# A nanobody against alpha-ribazole phosphatase

The surface covered by this nanobody, on a gammaproteobacterial alpha-ribazole phosphatase, comprised a short strand, neighbouring loops and flanking helices. Its centre was largely nonpolar, and its rim carried charges of both signs. All structures here were computed, and every verdict on binding came from a prediction rather than a measurement.

Target sequence: MPAHTTTTVDLIRHGEPVGGRRYRGQLDDPLSEKGWRQMREAVGDHSPWNAIVSSPLQRCAAFAEELAARHGLPLHFDARLMEIGFGAWEGRTAEELLAEDPQRLADFWRDPLHHTPPGAETLPAFRDRVTAGWNELLERHTGQHVLVVGHAGMMRMIIREVLAMPLDKMFRLQVGNAAITRIRVDGCGAEALPQLVFHDGRL

Starting nanobody: QWQLVESGGGLVQAGGSLRLSCTASGFISDFLMIGWYRQTAGNEREWVAFIASSGYTRYADSVKGRFTISRDNAKNTVYLQMNSLKPEDTAVYYCAATDKKYYTESWGQGTPVTVSS

The predicted pose of the binder on its target:
Amino acid sequence: MPAHTTTTVDLIRHGEPVGGRRYRGQLDDPLSEKGWRQMREAVGDHSPWNAIVSSPLQRCAAFAEELAARHGLPLHFDARLMEIGFGAWEGRTAEELLAEDPQRLADFWRDPLHHTPPGAETLPAFRDRVTAGWNELLERHTGQHVLVVGHAGMMRMIIREVLAMPLDKMFRLQVGNAAITRIRVDGCGAEALPQLVFHDGRL
Amino acid sequence: QWQLVESGGGLVQAGGSLRLSCTASGFISDFLMIGWYRQTAGNEREWVAFIASSGYTRYADSVKGRFTISRDNAKNTVYLQMNSLKPEDTAVYYCAATDKKYYTESWGQGTPVTVSS
Repeated sequence: MPAHTTTTVDLIRHGEPVGGRRYRGQLDDPLSEKGWRQMREAVGDHSPWNAIVSSPLQRCAAFAEELAARHGLPLHFDARLMEIGFGAWEGRTAEELLAEDPQRLADFWRDPLHHTPPGAETLPAFRDRVTAGWNELLERHTGQHVLVVGHAGMMRMIIREVLAMPLDKMFRLQVGNAAITRIRVDGCGAEALPQLVFHDGRL
Repeated sequence: QWQLVESGGGLVQAGGSLRLSCTASGFISDFLMIGWYRQTAGNEREWVAFIASSGYTRYADSVKGRFTISRDNAKNTVYLQMNSLKPEDTAVYYCAATDKKYYTESWGQGTPVTVSS
């Protein structure tokens, strides 16, 4: 039997993107100047990591690349860790959506499992790709400490998996810009024991 | 499952060019993303470039302006055009692709590139 190994994963949500509040999903806006400051302040001079894994969307990728270069860390982009696709809602503000159909926005937030926006990714499809990326990340980085640069929805999905939360309850988790979550996984494979160490904490 | 096959590696003099190909076989009409990575002996893999399904491309700073990633969707092939090659570009080059049908990430076996001074 292999000795207990501990894999540590820090998840960080991207900072504020340009363009104000809107449903972005996979709309590829860059970080704003405020977003860059948020990310740099959240990380500071800490570098406990062996590697960085990032969503390829530029609001994540740009910071991941800066940080990897600064500390000489390997960097991997994993498309399975992109934000939930919002389909027809991408680029729209809440105000615009409410003007079209006041009930649809409320229905999504109350019951996202059964109220998929038009052309958007379903919650089960989002779960399947994020958990595939998460499980491979844990396998590839067994015994390491990894930083994941990602999105609020993707982080909610990973935390939901760790805590065995029902899929339709994942939006109970608040994930602010540059928020950091630490997960520790003892062991590997089917015997892995994940724990949420902190959510919205400090390095 | 499906496979990625790299080709186009070899020996080239500094300042020269090579074009690497990454062809997927058997099952993918659409990728979420395809990327190129490279590895020298005794070091971790280093990201080089990626192309997303949207067509968005990104390059590592060390290759920006010299390398161009492109794709031919009809052939399920992604290319890495490598110009103005330097001895520092010597590595084994791997492609990696994420499909959206099975949510798997697959890697090729690698193609060696040697840039002589």

Numbering runs sequentially along each chain and follows no antibody scheme. Each step mutated the incumbent, the best design so far.

## CDR3 and CDR1 beside the target's central strand

The first step, T98L, replaced a CDR3 threonine that rested against target R80. The variant's predicted affinity was far below that of the starting design, and no reliable pose emerged. The larger leucine may not have fitted the space.

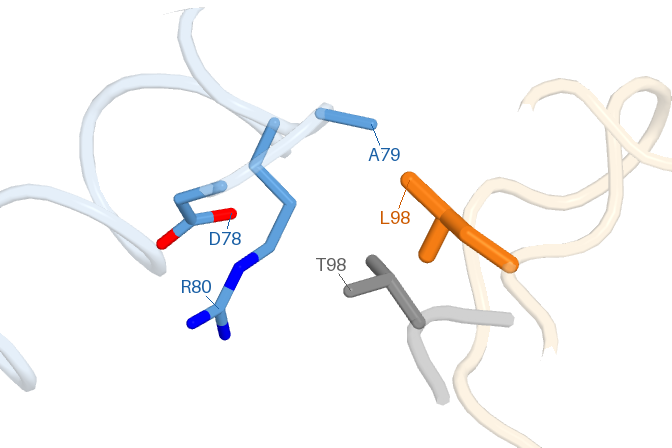
T98L near target D78, A79 and R80, with the old side chain in gray, the new one in orange and target residues in blue. Throughout, dashed lines are the polar contacts of just the one model drawn; some don't hold up in repeat predictions, and the text doesn't count them.

M33N and Y59H came together. In CDR1, M33 lay against target P56, F77, D78 and A79, while Y59 in CDR2 only grazed target E65. With both swapped in, the nanobody ended up a much weaker predicted binder, with no settled placement. Loss of the methionine's nonpolar contact was a plausible cause, though neither mutation was tested alone.

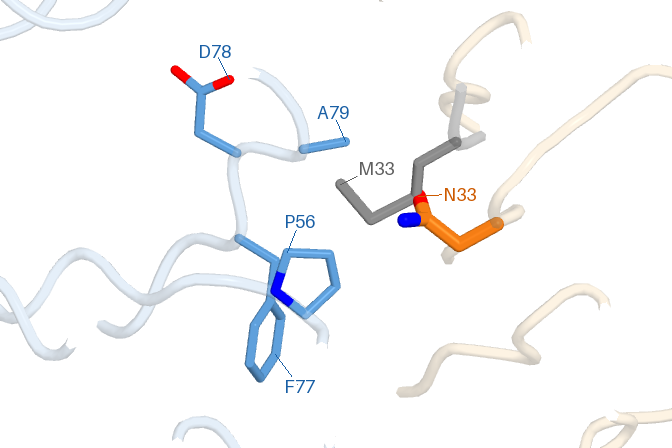
M33N beside target P56, F77, D78 and A79.

## The flanking helices

R58K changed a CDR2 arginine that touched target A61 and A62 and formed a salt bridge with E65. The variant lost predicted affinity. Lysine kept the bridge and the A61 contact but not A62, suggesting that arginine's broad end contributed packing as well as charge.

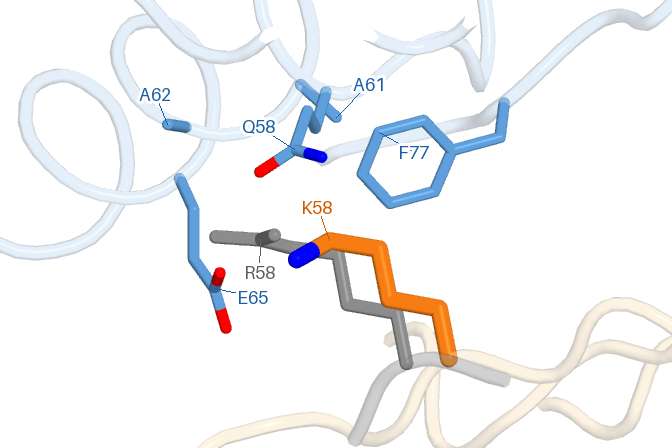
R58K with target A61, A62 and E65.

The next step paired Y103F with E105I in CDR3. Y103 contacted target R80, D128 and R129, and its backbone hydrogen-bonded to R80. E105 hydrogen-bonded to target H76 and formed a salt bridge with R140, close to the like-charged E136. Against the incumbent, the variant ranked lower for predicted binding.

The pose shifted, leaving F103 against target A79, R80 and R129 and I105 without a steady partner. CDR2 gained contacts with target D28, Q58 and E65, but CDR1 lost some packing and binder Y37 lost its hydrogen bond to target H76. Removing the glutamate may have loosened an anchor, although the two effects could not be separated.

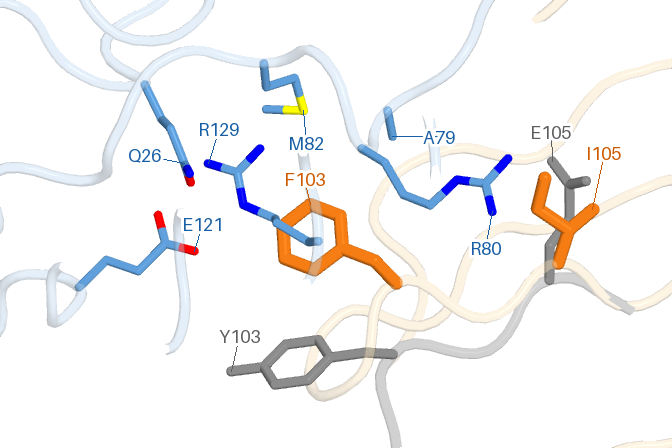
Y103F and E105I near target A79, R80 and R129, with the old binder laid onto the new pose.

E105K reversed the charge of that same partner of target H76 and R140. Computed affinity was far lower than the incumbent's, and the complex could not be placed with confidence. Losing the salt bridge and facing R140 with a positive charge probably outweighed any attraction to target E136.

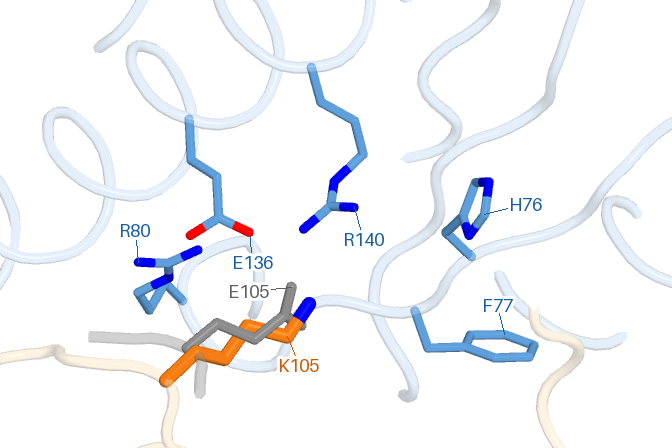
E105K among target H76, E136 and R140.

## The nonpolar centre and its neighbouring loops

F50G removed a CDR2 ring that sat on target P56 and F77. With glycine in its place, the nanobody became a far weaker predicted binder and lacked a dependable pose. Proline and phenylalanine both pack well with aromatic rings, so the mutation probably left a central cavity.

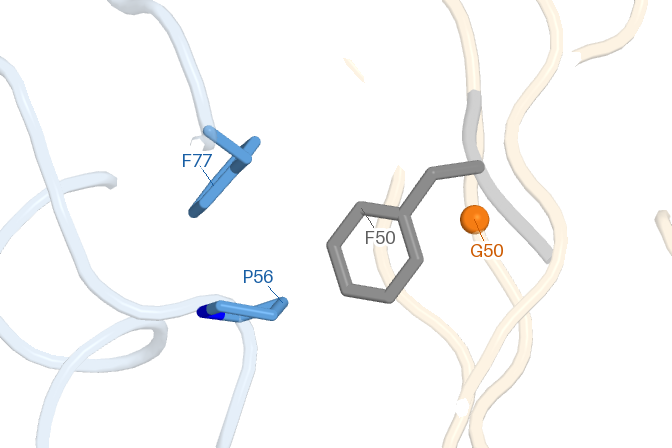
F50G opposite target P56 and F77.

Y56W enlarged a CDR2 residue that only brushed target D28, P56 and Q58. The variant lost much of its predicted affinity, and its position on the target was uncertain. The bulky indole may have been hard to accommodate at this mostly polar edge.

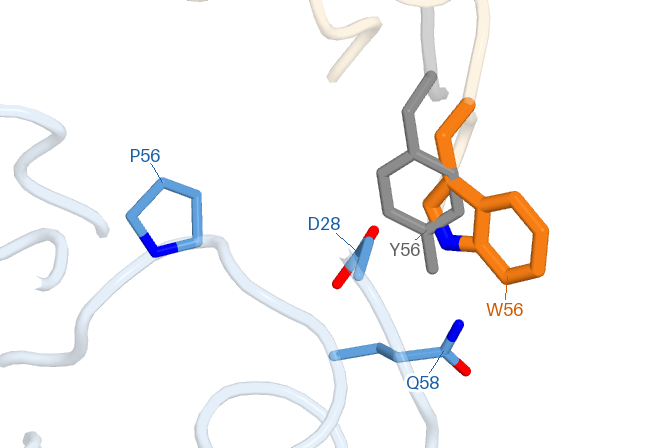
Y56W near target D28, P56 and Q58.

Y103A trimmed the CDR3 tyrosine lying against target R80, D128 and R129. Benchmarked against the incumbent, the variant ranked higher for predicted binding and replaced it. Alanine retained the backbone hydrogen bond to R80 and contact with R80 and R129, giving up D128. The ring appeared dispensable here, but the contacts did not explain the gain.

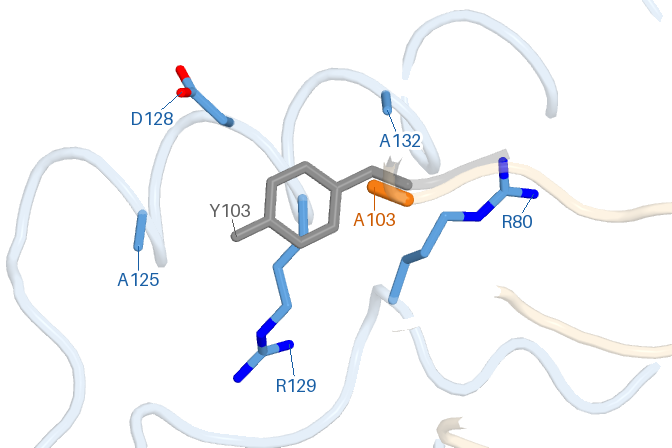
Y103A with target R80, D128 and R129.

With A103 carried forward, F50V put a small branched side chain in place of the ring on target P56 and F77. Predicted affinity fell far below the incumbent's, and no convincing pose was found. Nonpolar character alone seemed insufficient, perhaps because valine lacked the ring's reach and flat face.

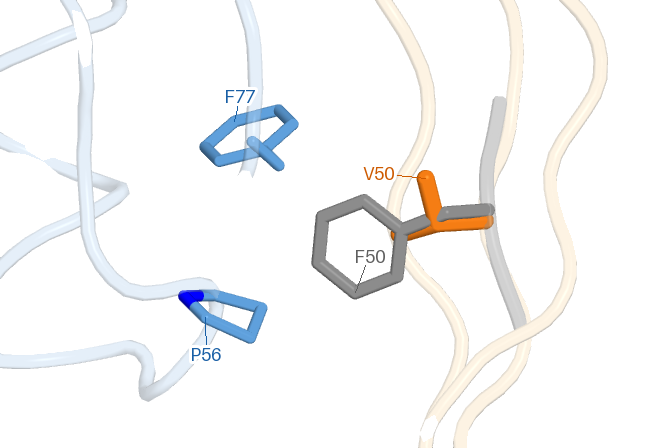
F50V opposite target P56 and F77.

A103W replaced the alanine that touched target R80 and R129. Swapping in tryptophan left a weaker binder in the prediction. The indole reached target A79 and M82 as well, but the backbone hydrogen bond to R80 disappeared. So did binder T98's contact with that arginine and a backbone hydrogen bond from binder D61 to target E65. The added surface apparently came at the expense of fit.

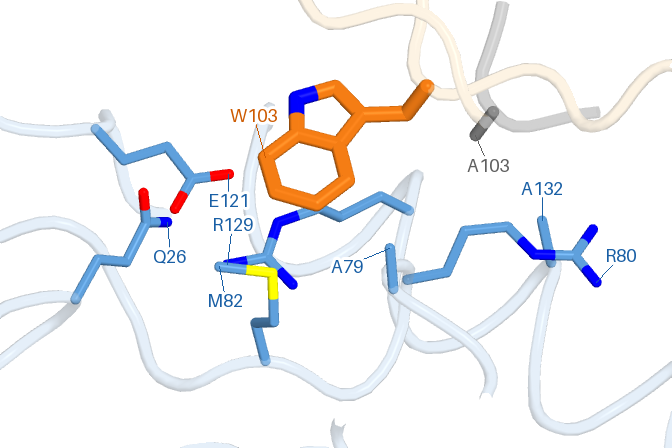
A103W among target A79, R80, M82 and R129.

Y56R and A103F were introduced together. In the incumbent, Y56 leaned on target Q58, while A103 met target R80 and R129. The variant gained predicted affinity, and both mutations were carried forward. R56 formed a salt bridge with target D28, and F103 added contact with target D128 while preserving the backbone bond to R80. The charge pair offered a likely explanation, but this step alone could not assign credit.

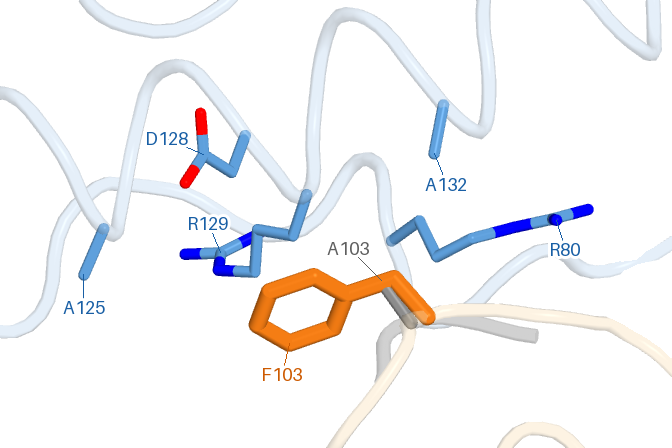
A103F beside target R80, D128 and R129.

M33Y with F50V altered two residues that shared target P56 and F77, with M33 also touching target A79. Set against the new incumbent, the variant ranked far lower for predicted binding and had no well-defined pose. A ring at position 33 evidently did not make up for the one removed at 50, though its own effect remained unknown.

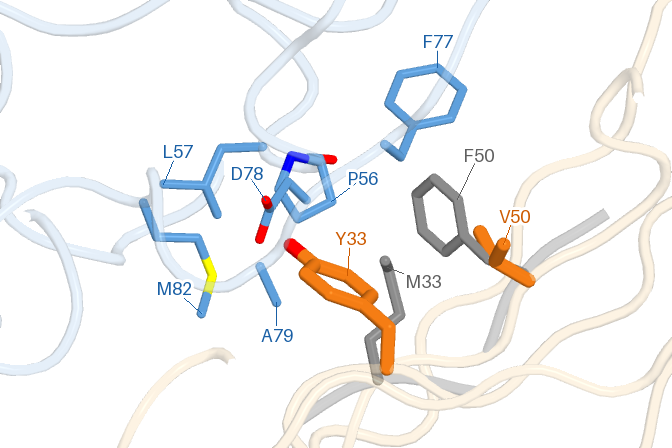
M33Y and F50V near target P56, F77 and A79, with the variant laid onto the earlier design's pose.

F50H and R58K changed the ring on target P56 and F77 and the arginine on target A61, A62 and E65. Modelled affinity was much lower than the incumbent's. H50 kept F77 but lost P56, and K58 again lost A62 while retaining its salt bridge. Both may have contributed, with the smaller, more polar imidazole covering the centre less well.

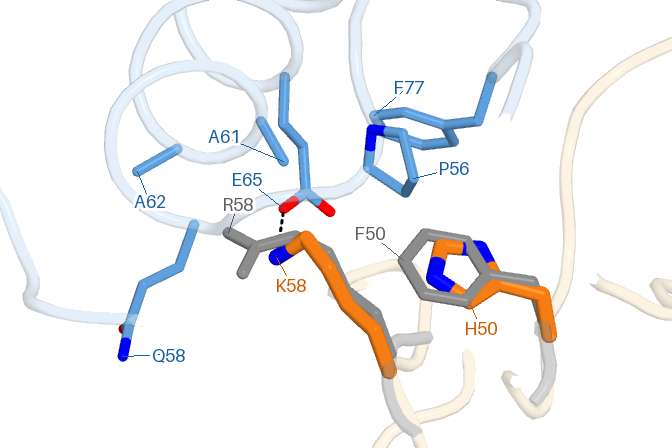
F50H and R58K with target P56, A61, A62, E65 and F77.

## The rim at target D28 and R80

R56Y returned tyrosine to the position paired with target D28, leaving binder F103 in place. After this swap, the nanobody was predicted to bind far more weakly, and no trustworthy pose remained. The comparison isolated R56 as important in this background, most likely through its salt bridge.

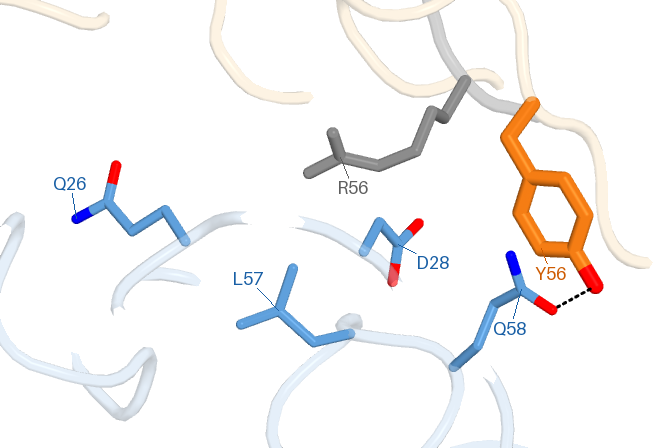
R56Y near target D28 and Q58.

F103Y added a hydroxyl to the ring against target R80, D128 and R129. The variant gained computed affinity and became the incumbent. Its contacts and backbone hydrogen bond were unchanged, so they did not account for the improvement. Tyrosine may simply have suited the charged surroundings better than phenylalanine.

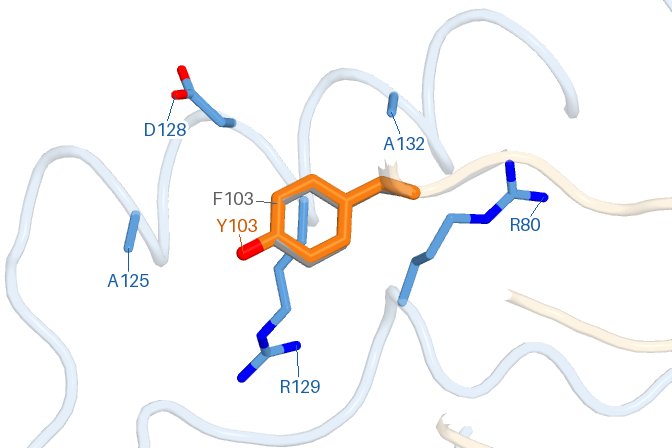
F103Y beside target R80, D128 and R129.

R56K exchanged the arginine on target D28 for another basic residue. The variant ranked about equally for predicted binding, and the incumbent stayed. Lysine preserved both the packing and the salt bridge, suggesting that charge mattered more here than exact shape.

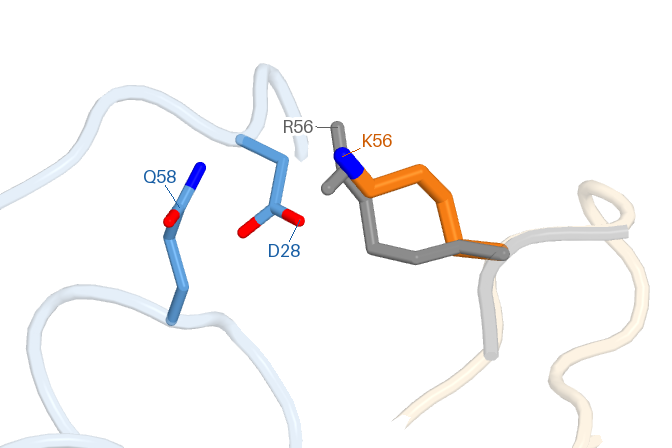
R56K near target D28 and Q58.

## The whole interface

The best design overall carried R56 and Y103. It differed from the start only by Y56R, yet ranked far higher for predicted binding and had a confidently modelled interface.

Final nanobody: QWQLVESGGGLVQAGGSLRLSCTASGFISDFLMIGWYRQTAGNEREWVAFIASSGRTRYADSVKGRFTISRDNAKNTVYLQMNSLKPEDTAVYYCAATDKKYYTESWGQGTPVTVSS

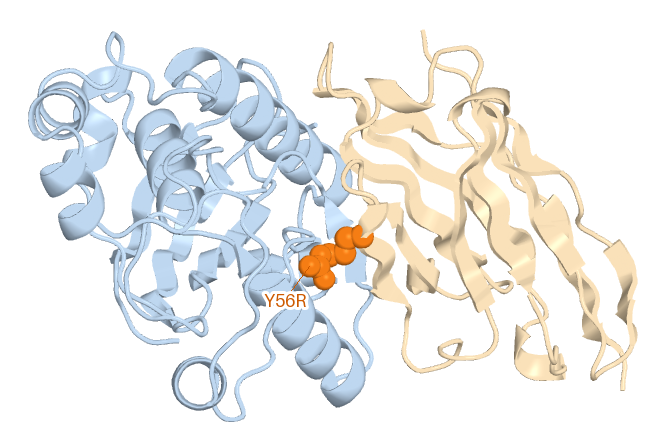
The final complex, with the target in pale blue, the binder in pale orange and the Y56R side chain as orange spheres.

The predictions favored a nonpolar centre, with binder M33 and F50 covering target P56 and F77, surrounded by complementary charges. These were arginine or lysine at binder position 56 for target D28, arginine at 58 for target E65 and the nearby alanines, and glutamate at 105 for target H76 and R140. Framework residues Y37, E44, W47 and W107 also met the target along and beside its strand, but were never varied.

At binder position 103, the favored residues kept the backbone hydrogen bond to target R80, with no simple rule for size: alanine outranked tyrosine alongside Y56, and tyrosine outranked phenylalanine alongside R56. The predictions argued against shrinking F50, placing tryptophan at 56 or 103, using leucine at 98, or putting lysine at 58 or 105.